Shaping a minibinder against a carboxymuconolactone decarboxylase-like protein

We start with a helical minibinder of 86 residues, which lays its third, fourth and fifth helices against a carboxymuconolactone decarboxylase-like domain-containing protein from Gammaproteobacteria. Every structure and binding outcome here is computed, and none comes from an experiment.

Target sequence: MDSKTKELIAIGASITANCIPCLDFHITKAREYGATEKELIIASKIGQHVKNGADKKVSEHAAKQLSQFHEEQVDDVCQCD

Starting design: SSEIDEIIETAMELFDEVLENEDFKKALKNPEKAIEVFFDIVDDLPDNPIELLFLGNAVILIAKGMPPDDAKELMKETIKEYLEES

Co-folded model of the target and the binder:
């Protein structure tokens, strides 16, 4: 795997890590290794897409856990329903 | 399409190989090390930028605490969605 491809992967990783300085560095390195604007945009979009999907999965898991916790807590404490 | 399904199957087989790698398992607690081991595992492969771009991000998610099975299912969904929009 060449250095350009490693830097393109690192662009996505920087987005996933929420690291702006990392993102700027890896964009610069990818360009030095000959990455085109199209390749940079694709790598960035993939990183954003993966991050957004991961955020959705975490949010759905949290909602499931909190809904289950609310049912147990209400049933044990309130007995209103 | 069968072409999209073949790309996804190839990516999942590669992801399974990464997850089974003992050096990767040891590196899981350190995102920087996990990505280095990932690069070592895939270094001999042909340049396949789409699959590797997705899997490289999945490695970061696992190193940051996503269960590997959840990361694998997310990659299937995300690769399919990307390729169908292309």
């Amino acid at each position: 795997m060449d250095s350009k491809t490693k830097e393109l992967i690192a662009i996505g990783a920087s987005i996933t890590a929420n690291c702006i300085p990392c993102l700027d560095f890896h964009i610069t390195k990818a360009r030095e290794y000959g990455a085109t604007e199209k390749e940079l945009i694709i790598a960035s979009k993939i990183g954003q897409h993966v991050k957004n999907g991961a955020d959705k999965k975490v949010s759905e898991h949290a909602a499931k856990q909190l809904s289950q916790f609310h049912e147990e807590q209400v049933d044990d404490v309130c007995q209103c329903d | 399409s069968s072409e999209i399904d073949e790309i996804i199957e190839t990516a999942m087989e590669l992801f399974d190989e990464v997850l089974e790698n003992e050096d990767f398992k040891k590196a899981l607690k350190n995102p920087e090390k996990a990505i280095e081991v990932f690069f070592d595992i895939v270094d001999d492969l042909p340049d396949n930028p789409i699959e590797l771009l997705f899997l490289g991000n999945a490695v970061i998610l696992i190193a940051k605490g996503m269960p590997p099975d959840d990361a694998k299912e997310l990659m299937k969904e995300t690769i399919k969605e990307y390729l169908e929009e292309s």

The binder's third helix meets target M1, K6 and I9. Its fourth runs across target I9, G12, A13, T16, I46 and V50, and its fifth lies along target H49, G53, A54 and K57. Each step swaps one or more binder residues in the parent sequence, meaning the best design so far.

We begin with N57S. The asparagine rests on target G12 and V50 and hydrogen-bonds to T16 and the backbone of A13. The swap is predicted to improve binding greatly, and it enters the parent sequence. Serine keeps a bond to target T16 and now bonds to the backbone of G12. The shorter side chain probably lets the helices sit together more comfortably.

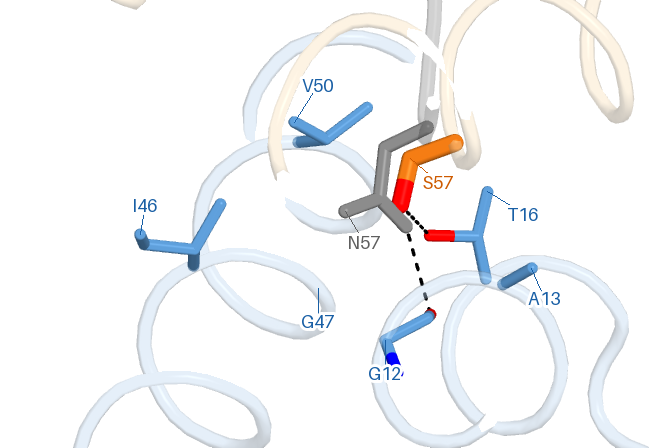
N57S near target G12, A13, T16 and V50, with the old side chain gray, the new one orange and target residues blue. Dashes in these pictures mark polar contacts in a single prediction; only those that persist from model to model count as bonds in the text.

Next comes E81D, at a glutamate that now only grazes target H49. Predicted binding is essentially unchanged, so the parent sequence stands. Aspartate has no lasting contact, but there was little to lose.

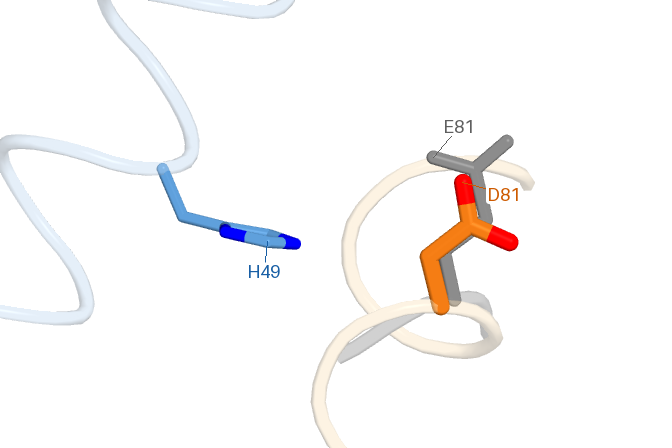
E81D beside target H49.

Step three combines F39L, I60M and L74V. Binder F39 touches target M1, K6 and I9; I60 touches A13, T16 and A17; and L74 touches G53 and A54. This design is predicted to bind more tightly, and all three swaps carry forward. Leucine trades target M1 for A10, methionine keeps the same partners, and valine adds K57. Binder I35 also gains target A10 and A13, suggesting a closer fit, though no single swap can take the credit.

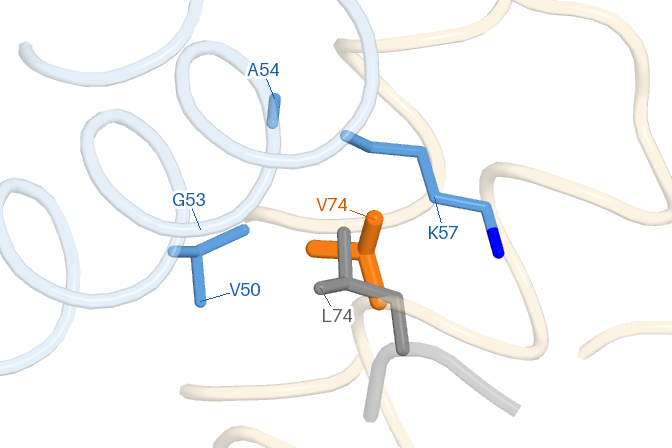
L74V with target V50, G53, A54 and K57.

P49H replaces a proline that brushes target T5. Expected affinity holds about level, and proline stays. Histidine does lean on target T5, but that extra contact seems to be worth little.

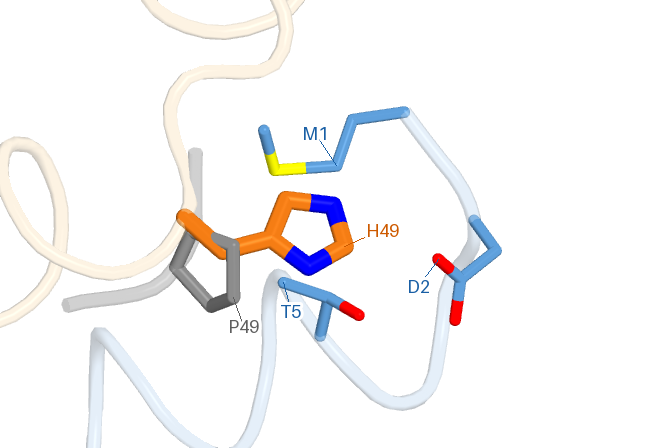
P49H near target M1, D2 and T5.

Now take D47N, S57A and Y82W. Binder D47 skims target M1, S57 bonds to G12 and T16, and Y82 rests on I46. The prediction hardly moves, and we keep the parent sequence. Asparagine loses touch, while tryptophan spreads over target K45, I46 and H49. Alanine gives up the bond to target G12 but has a backbone bond to T16. Smallness may matter more at 57 than the hydroxyl, although the tryptophan could be masking a loss.

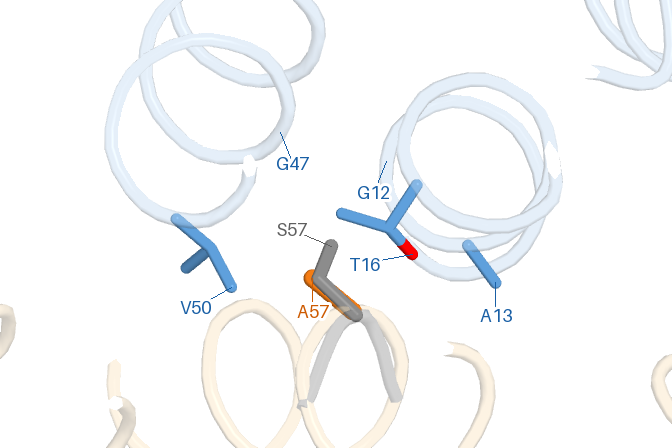
S57A among target G12, A13, T16, G47 and V50.

Step six brings L45D, G56V and V74D. Binder L45 has no regular partner, G56 just reaches target A13, and V74 covers G53, A54 and K57. Together they are predicted to impair binding severely, and are dropped. The complex cannot be modelled with confidence, so the new contacts are unknown. Valine may crowd the space at 56, or aspartate may be costly to bury at 74.

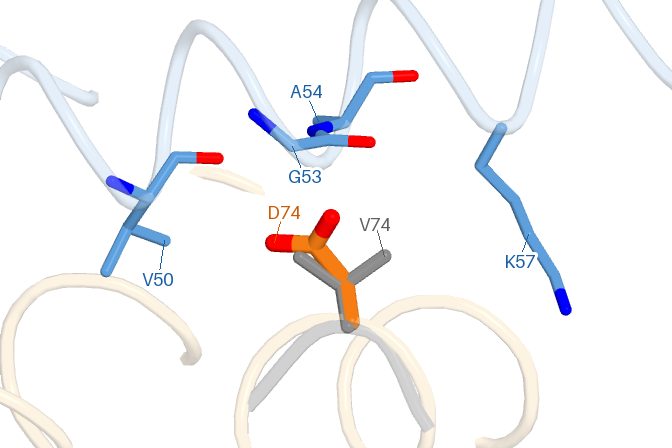
V74D laid onto the earlier design's pose, with target V50, G53, A54 and K57.

With D47P, P49D and I50L, we change two residues that graze target M1 and T5, respectively, and one without a stable contact. No real change in affinity is predicted, and none is kept. The replacements stay just as peripheral, which likely explains the tolerance.

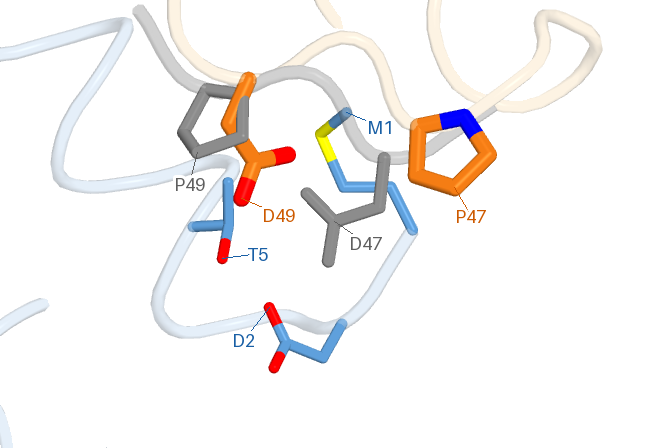
P49D and D47P near target M1, D2 and T5.

F54R alters a phenylalanine lying against target I46. The variant is predicted to bind about as well, leaving the parent sequence in place. Arginine also lies on target I46, its long carbon stem presumably standing in for the ring.

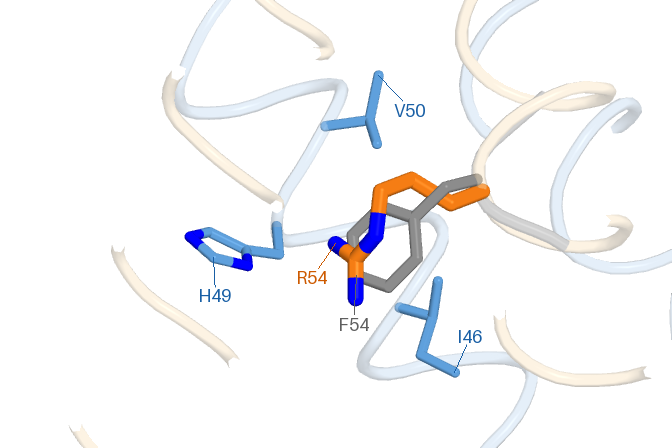
F54R with target I46, H49 and V50.

Step nine joins F38L, L45E and S57P. Binder F38 contacts target I9, L45 remains off the interface, and S57 bonds to G12 and T16. The set is expected to reduce affinity and is set aside. Leucine scarcely reaches target I9, and glutamate only brushes M1. Proline touches target G12, A13, T16, G47 and V50 but makes neither hydrogen bond. Lacking a backbone NH, it may also strain the helix.

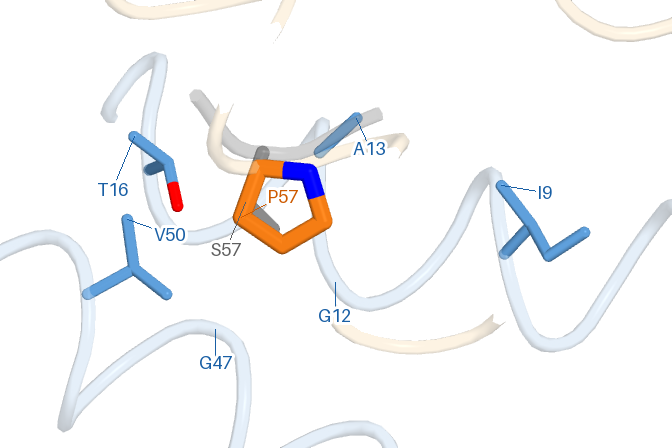
S57P among target I9, G12, A13, T16, G47 and V50.

K64D changes a lysine that bonds to the backbone of target T16 and touches A17. Binding is predicted to stay much the same, so lysine remains. Aspartate makes only glancing contact with target N18, suggesting that the lysine's bond contributes little.

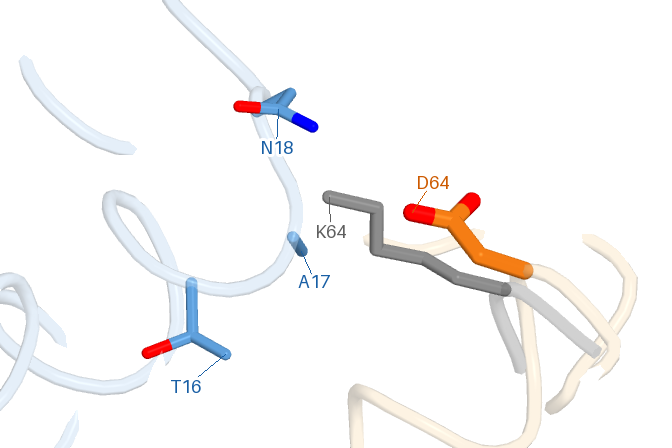
K64D beside target T16, A17 and N18.

Then come L53I, K64R and M75L. Binder L53 sits on target I9, A43 and I46, K64 meets T16 and A17, and M75 has no consistent partner. These swaps are expected to enhance affinity, and they join the parent sequence. Isoleucine adds target L8, arginine lies along A17 and N18, and leucine stays out of contact. Better filling of the hydrophobic patch by binder I53 is plausible, but it is not tested alone.

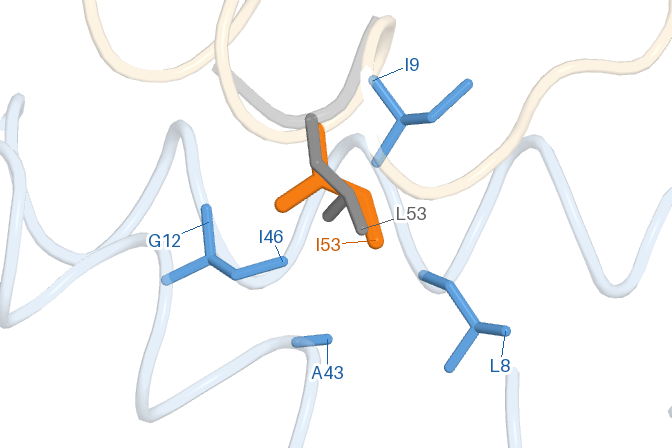
L53I with target L8, I9, G12, A43 and I46.

Step twelve tries V42I, S57T and E73K. Binder V42 grazes target M1, S57 bonds to G12 and T16, and E73 lies against K57. The variant is predicted to bind more weakly, and we leave it behind. Isoleucine gains target I9, and threonine keeps both bonds while pressing on G47. Its extra methyl may crowd the site, and the new lysine puts a positive charge beside target K57, so either could be responsible.

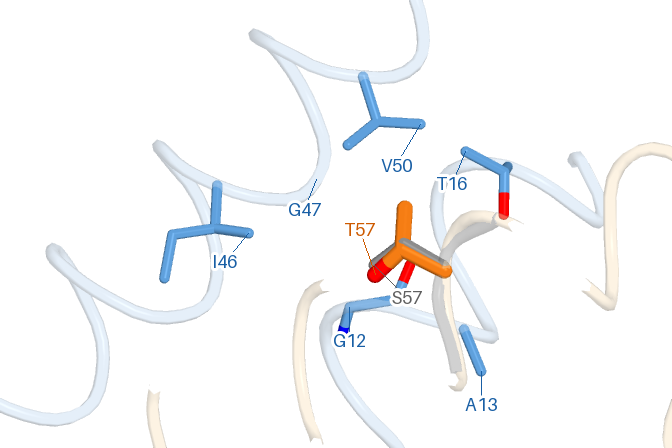
S57T among target G12, A13, T16, I46, G47 and V50.

Consider G56E, M60F and E81R. Binder G56 lightly meets target A13 and T16, M60 covers A13 and A17, and E81 now hydrogen-bonds to H49. A large loss of affinity is predicted, and the parent sequence is retained. Glutamate pushes against target I9 and A13, phenylalanine keeps methionine's partners, and arginine loses H49. A charge forced onto nonpolar surface is a likely culprit, though the rigid ring may contribute.

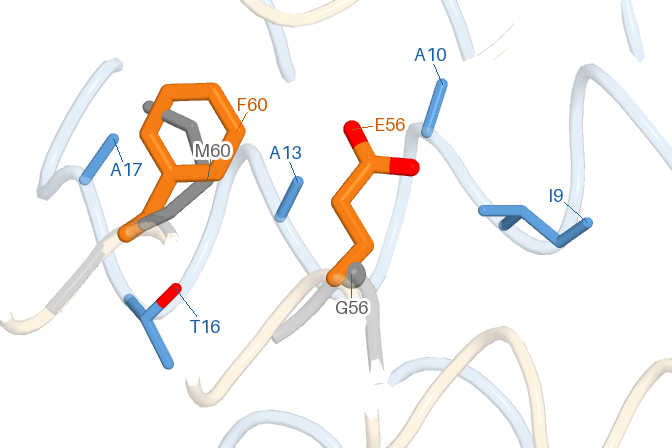
M60F and G56E with target I9, A10, A13, T16 and A17.

In step fourteen we have I50M, A58R and R64A. Binder I50 now touches target I46, A58 just reaches V50, and R64 lies on A17 and N18. This trio is predicted to impair binding heavily and goes no further. No reliable bound arrangement emerges, so the cause is uncertain. Since positions 50 and 64 tolerated earlier swaps, suspicion falls on the bulky arginine at 58.

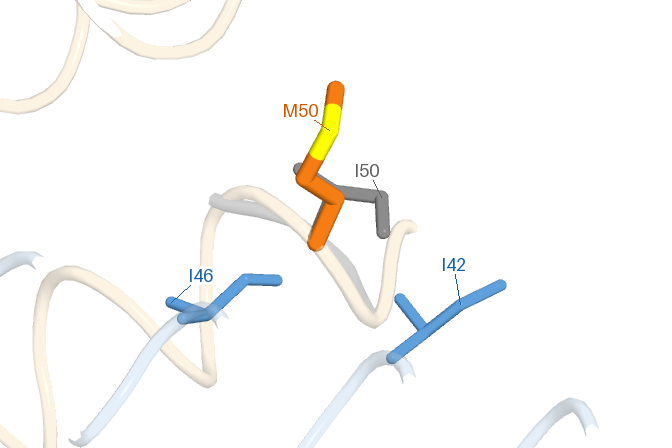
I50M near target I42 and I46.

P31K, I53K and D70A follow. Binder P31 skims target A17, C19 and C22; I53 fills the patch of L8, I9, A43 and I46; and D70 forms a salt bridge with K57. Weaker binding is predicted, so these are discarded. Binder K31 gains a bond to the backbone of target A17, but K53 loses L8 and A43, and alanine cannot make the salt bridge. Those losses probably outweigh the new bond.

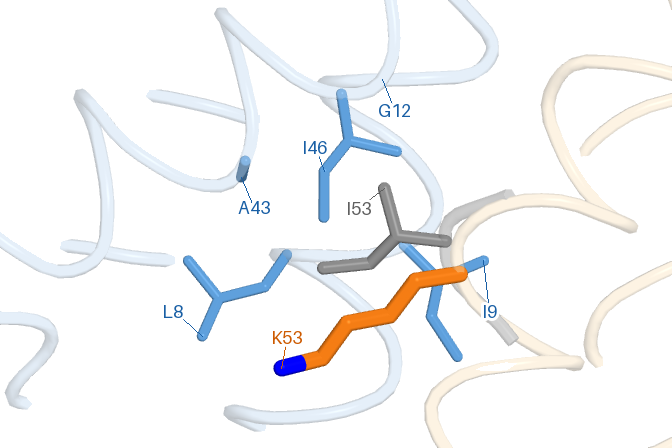
I53K with target L8, I9, G12, A43 and I46.

Step sixteen makes L61E, R64Y and T78L. Binder L61 spans target T16, V50 and A54; R64 meets A17 and N18; and T78 touches V50 and has a backbone bond to H49. The combination is expected to reduce affinity and is not adopted. Glutamate loses target V50, tyrosine bonds to the backbone of A17, and leucine stays on H49 and V50 without the bond. Putting a carboxylate where binder L61 covered nonpolar surface may be the main cost.

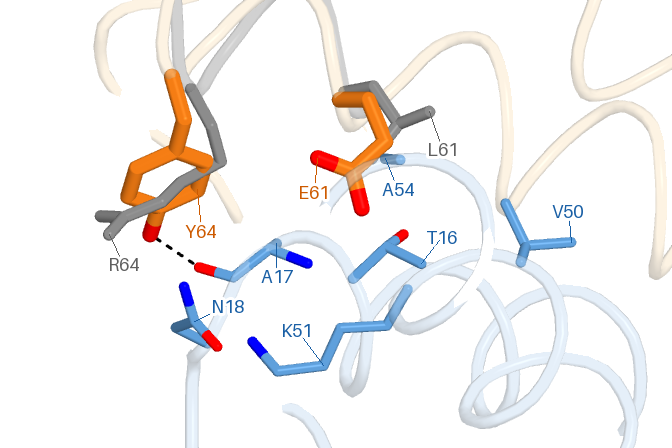
L61E and R64Y with target T16, A17, N18, V50 and A54.

D70E lengthens the acid paired with target K57. Computed affinity is about the same, and aspartate stays. Glutamate preserves the salt bridge and binder E77 forms another, so either acid appears to serve, with no evident reward for the extra pairing.

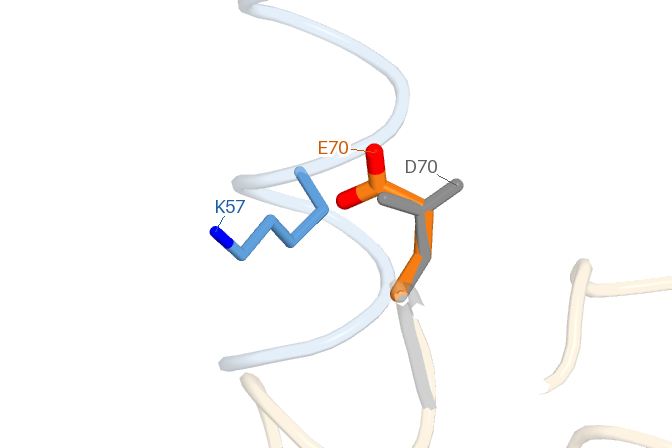
D70E beside target K57.

Now we look at L52Q, S57P and V74A. Binder L52 touches target M1 and I9, S57 bonds to G12 and T16, and V74 covers G53, A54 and K57. The design is predicted to bind far more weakly and is rejected. Glutamine loses target I9, proline again makes neither bond, and alanine retains only A54. Weakening three parts of the interface at once probably accounts for the size of the drop.

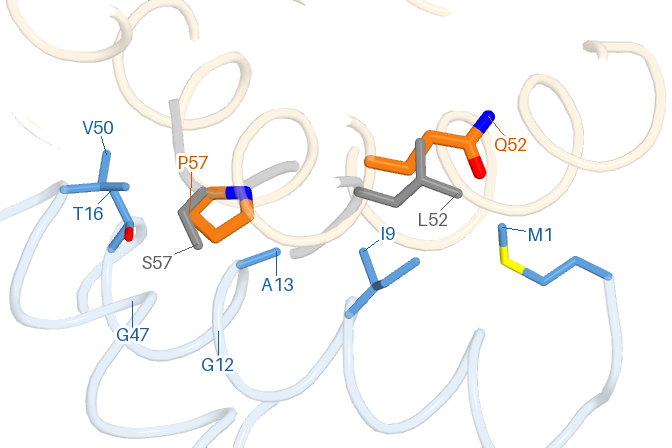
S57P and L52Q with target M1, I9, G12, A13, T16, G47 and V50.

M60H changes the methionine lying over target A13 and A17. On its own, it is predicted to impair binding sharply, so methionine stays. Histidine shifts onto target T16 and A17, leaving A13, while binder I35 loses A10 and A13. A rigid polar ring seems to suit this alanine surface poorly and to unsettle the neighboring helix.

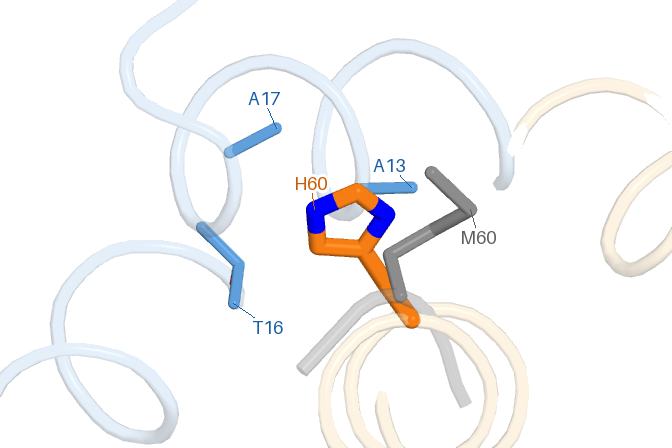
M60H with target A13, T16 and A17.

The best design overall comes from step eleven and carries F39L, L53I, N57S, I60M, K64R, L74V and M75L. It is predicted to bind far more tightly than the starting design, with a confidently modelled interface.

Final design: SSEIDEIIETAMELFDEVLENEDFKKALKNPEKAIEVFLDIVDDLPDNPIELIFLGSAVMLIARGMPPDDAKEVLKETIKEYLEES

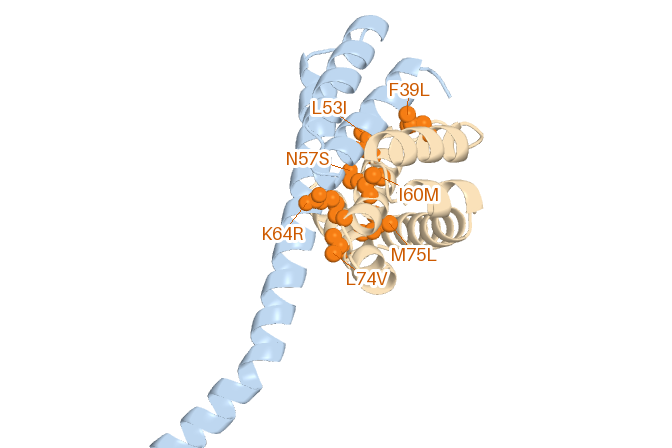
The whole final complex, with the target pale blue, the binder pale orange and side chains that differ from the start as orange spheres.

So what does this target want? The predictions favor a small residue at binder position 57, especially serine, against target G12 and T16, and a flexible nonpolar one such as methionine at 60, over A13 and A17. Single swaps support those two points. Grouped swaps suggest keeping hydrophobic side chains at binder 38, 39, 52 and 53 around target I9, leucine at 61 on V50, valine at 74 on G53 and A54, and an acid at 70 facing K57. Binder 47, 49, 54 and 64 look more forgiving.

The predictions argue against histidine at binder 60 and, less directly, against proline at 57, bulk at 56 or 58, charges at 53, 61 or 74, and a positive residue beside target K57. Above all, they favor a close fit of small and nonpolar side chains along the binder's fourth helix.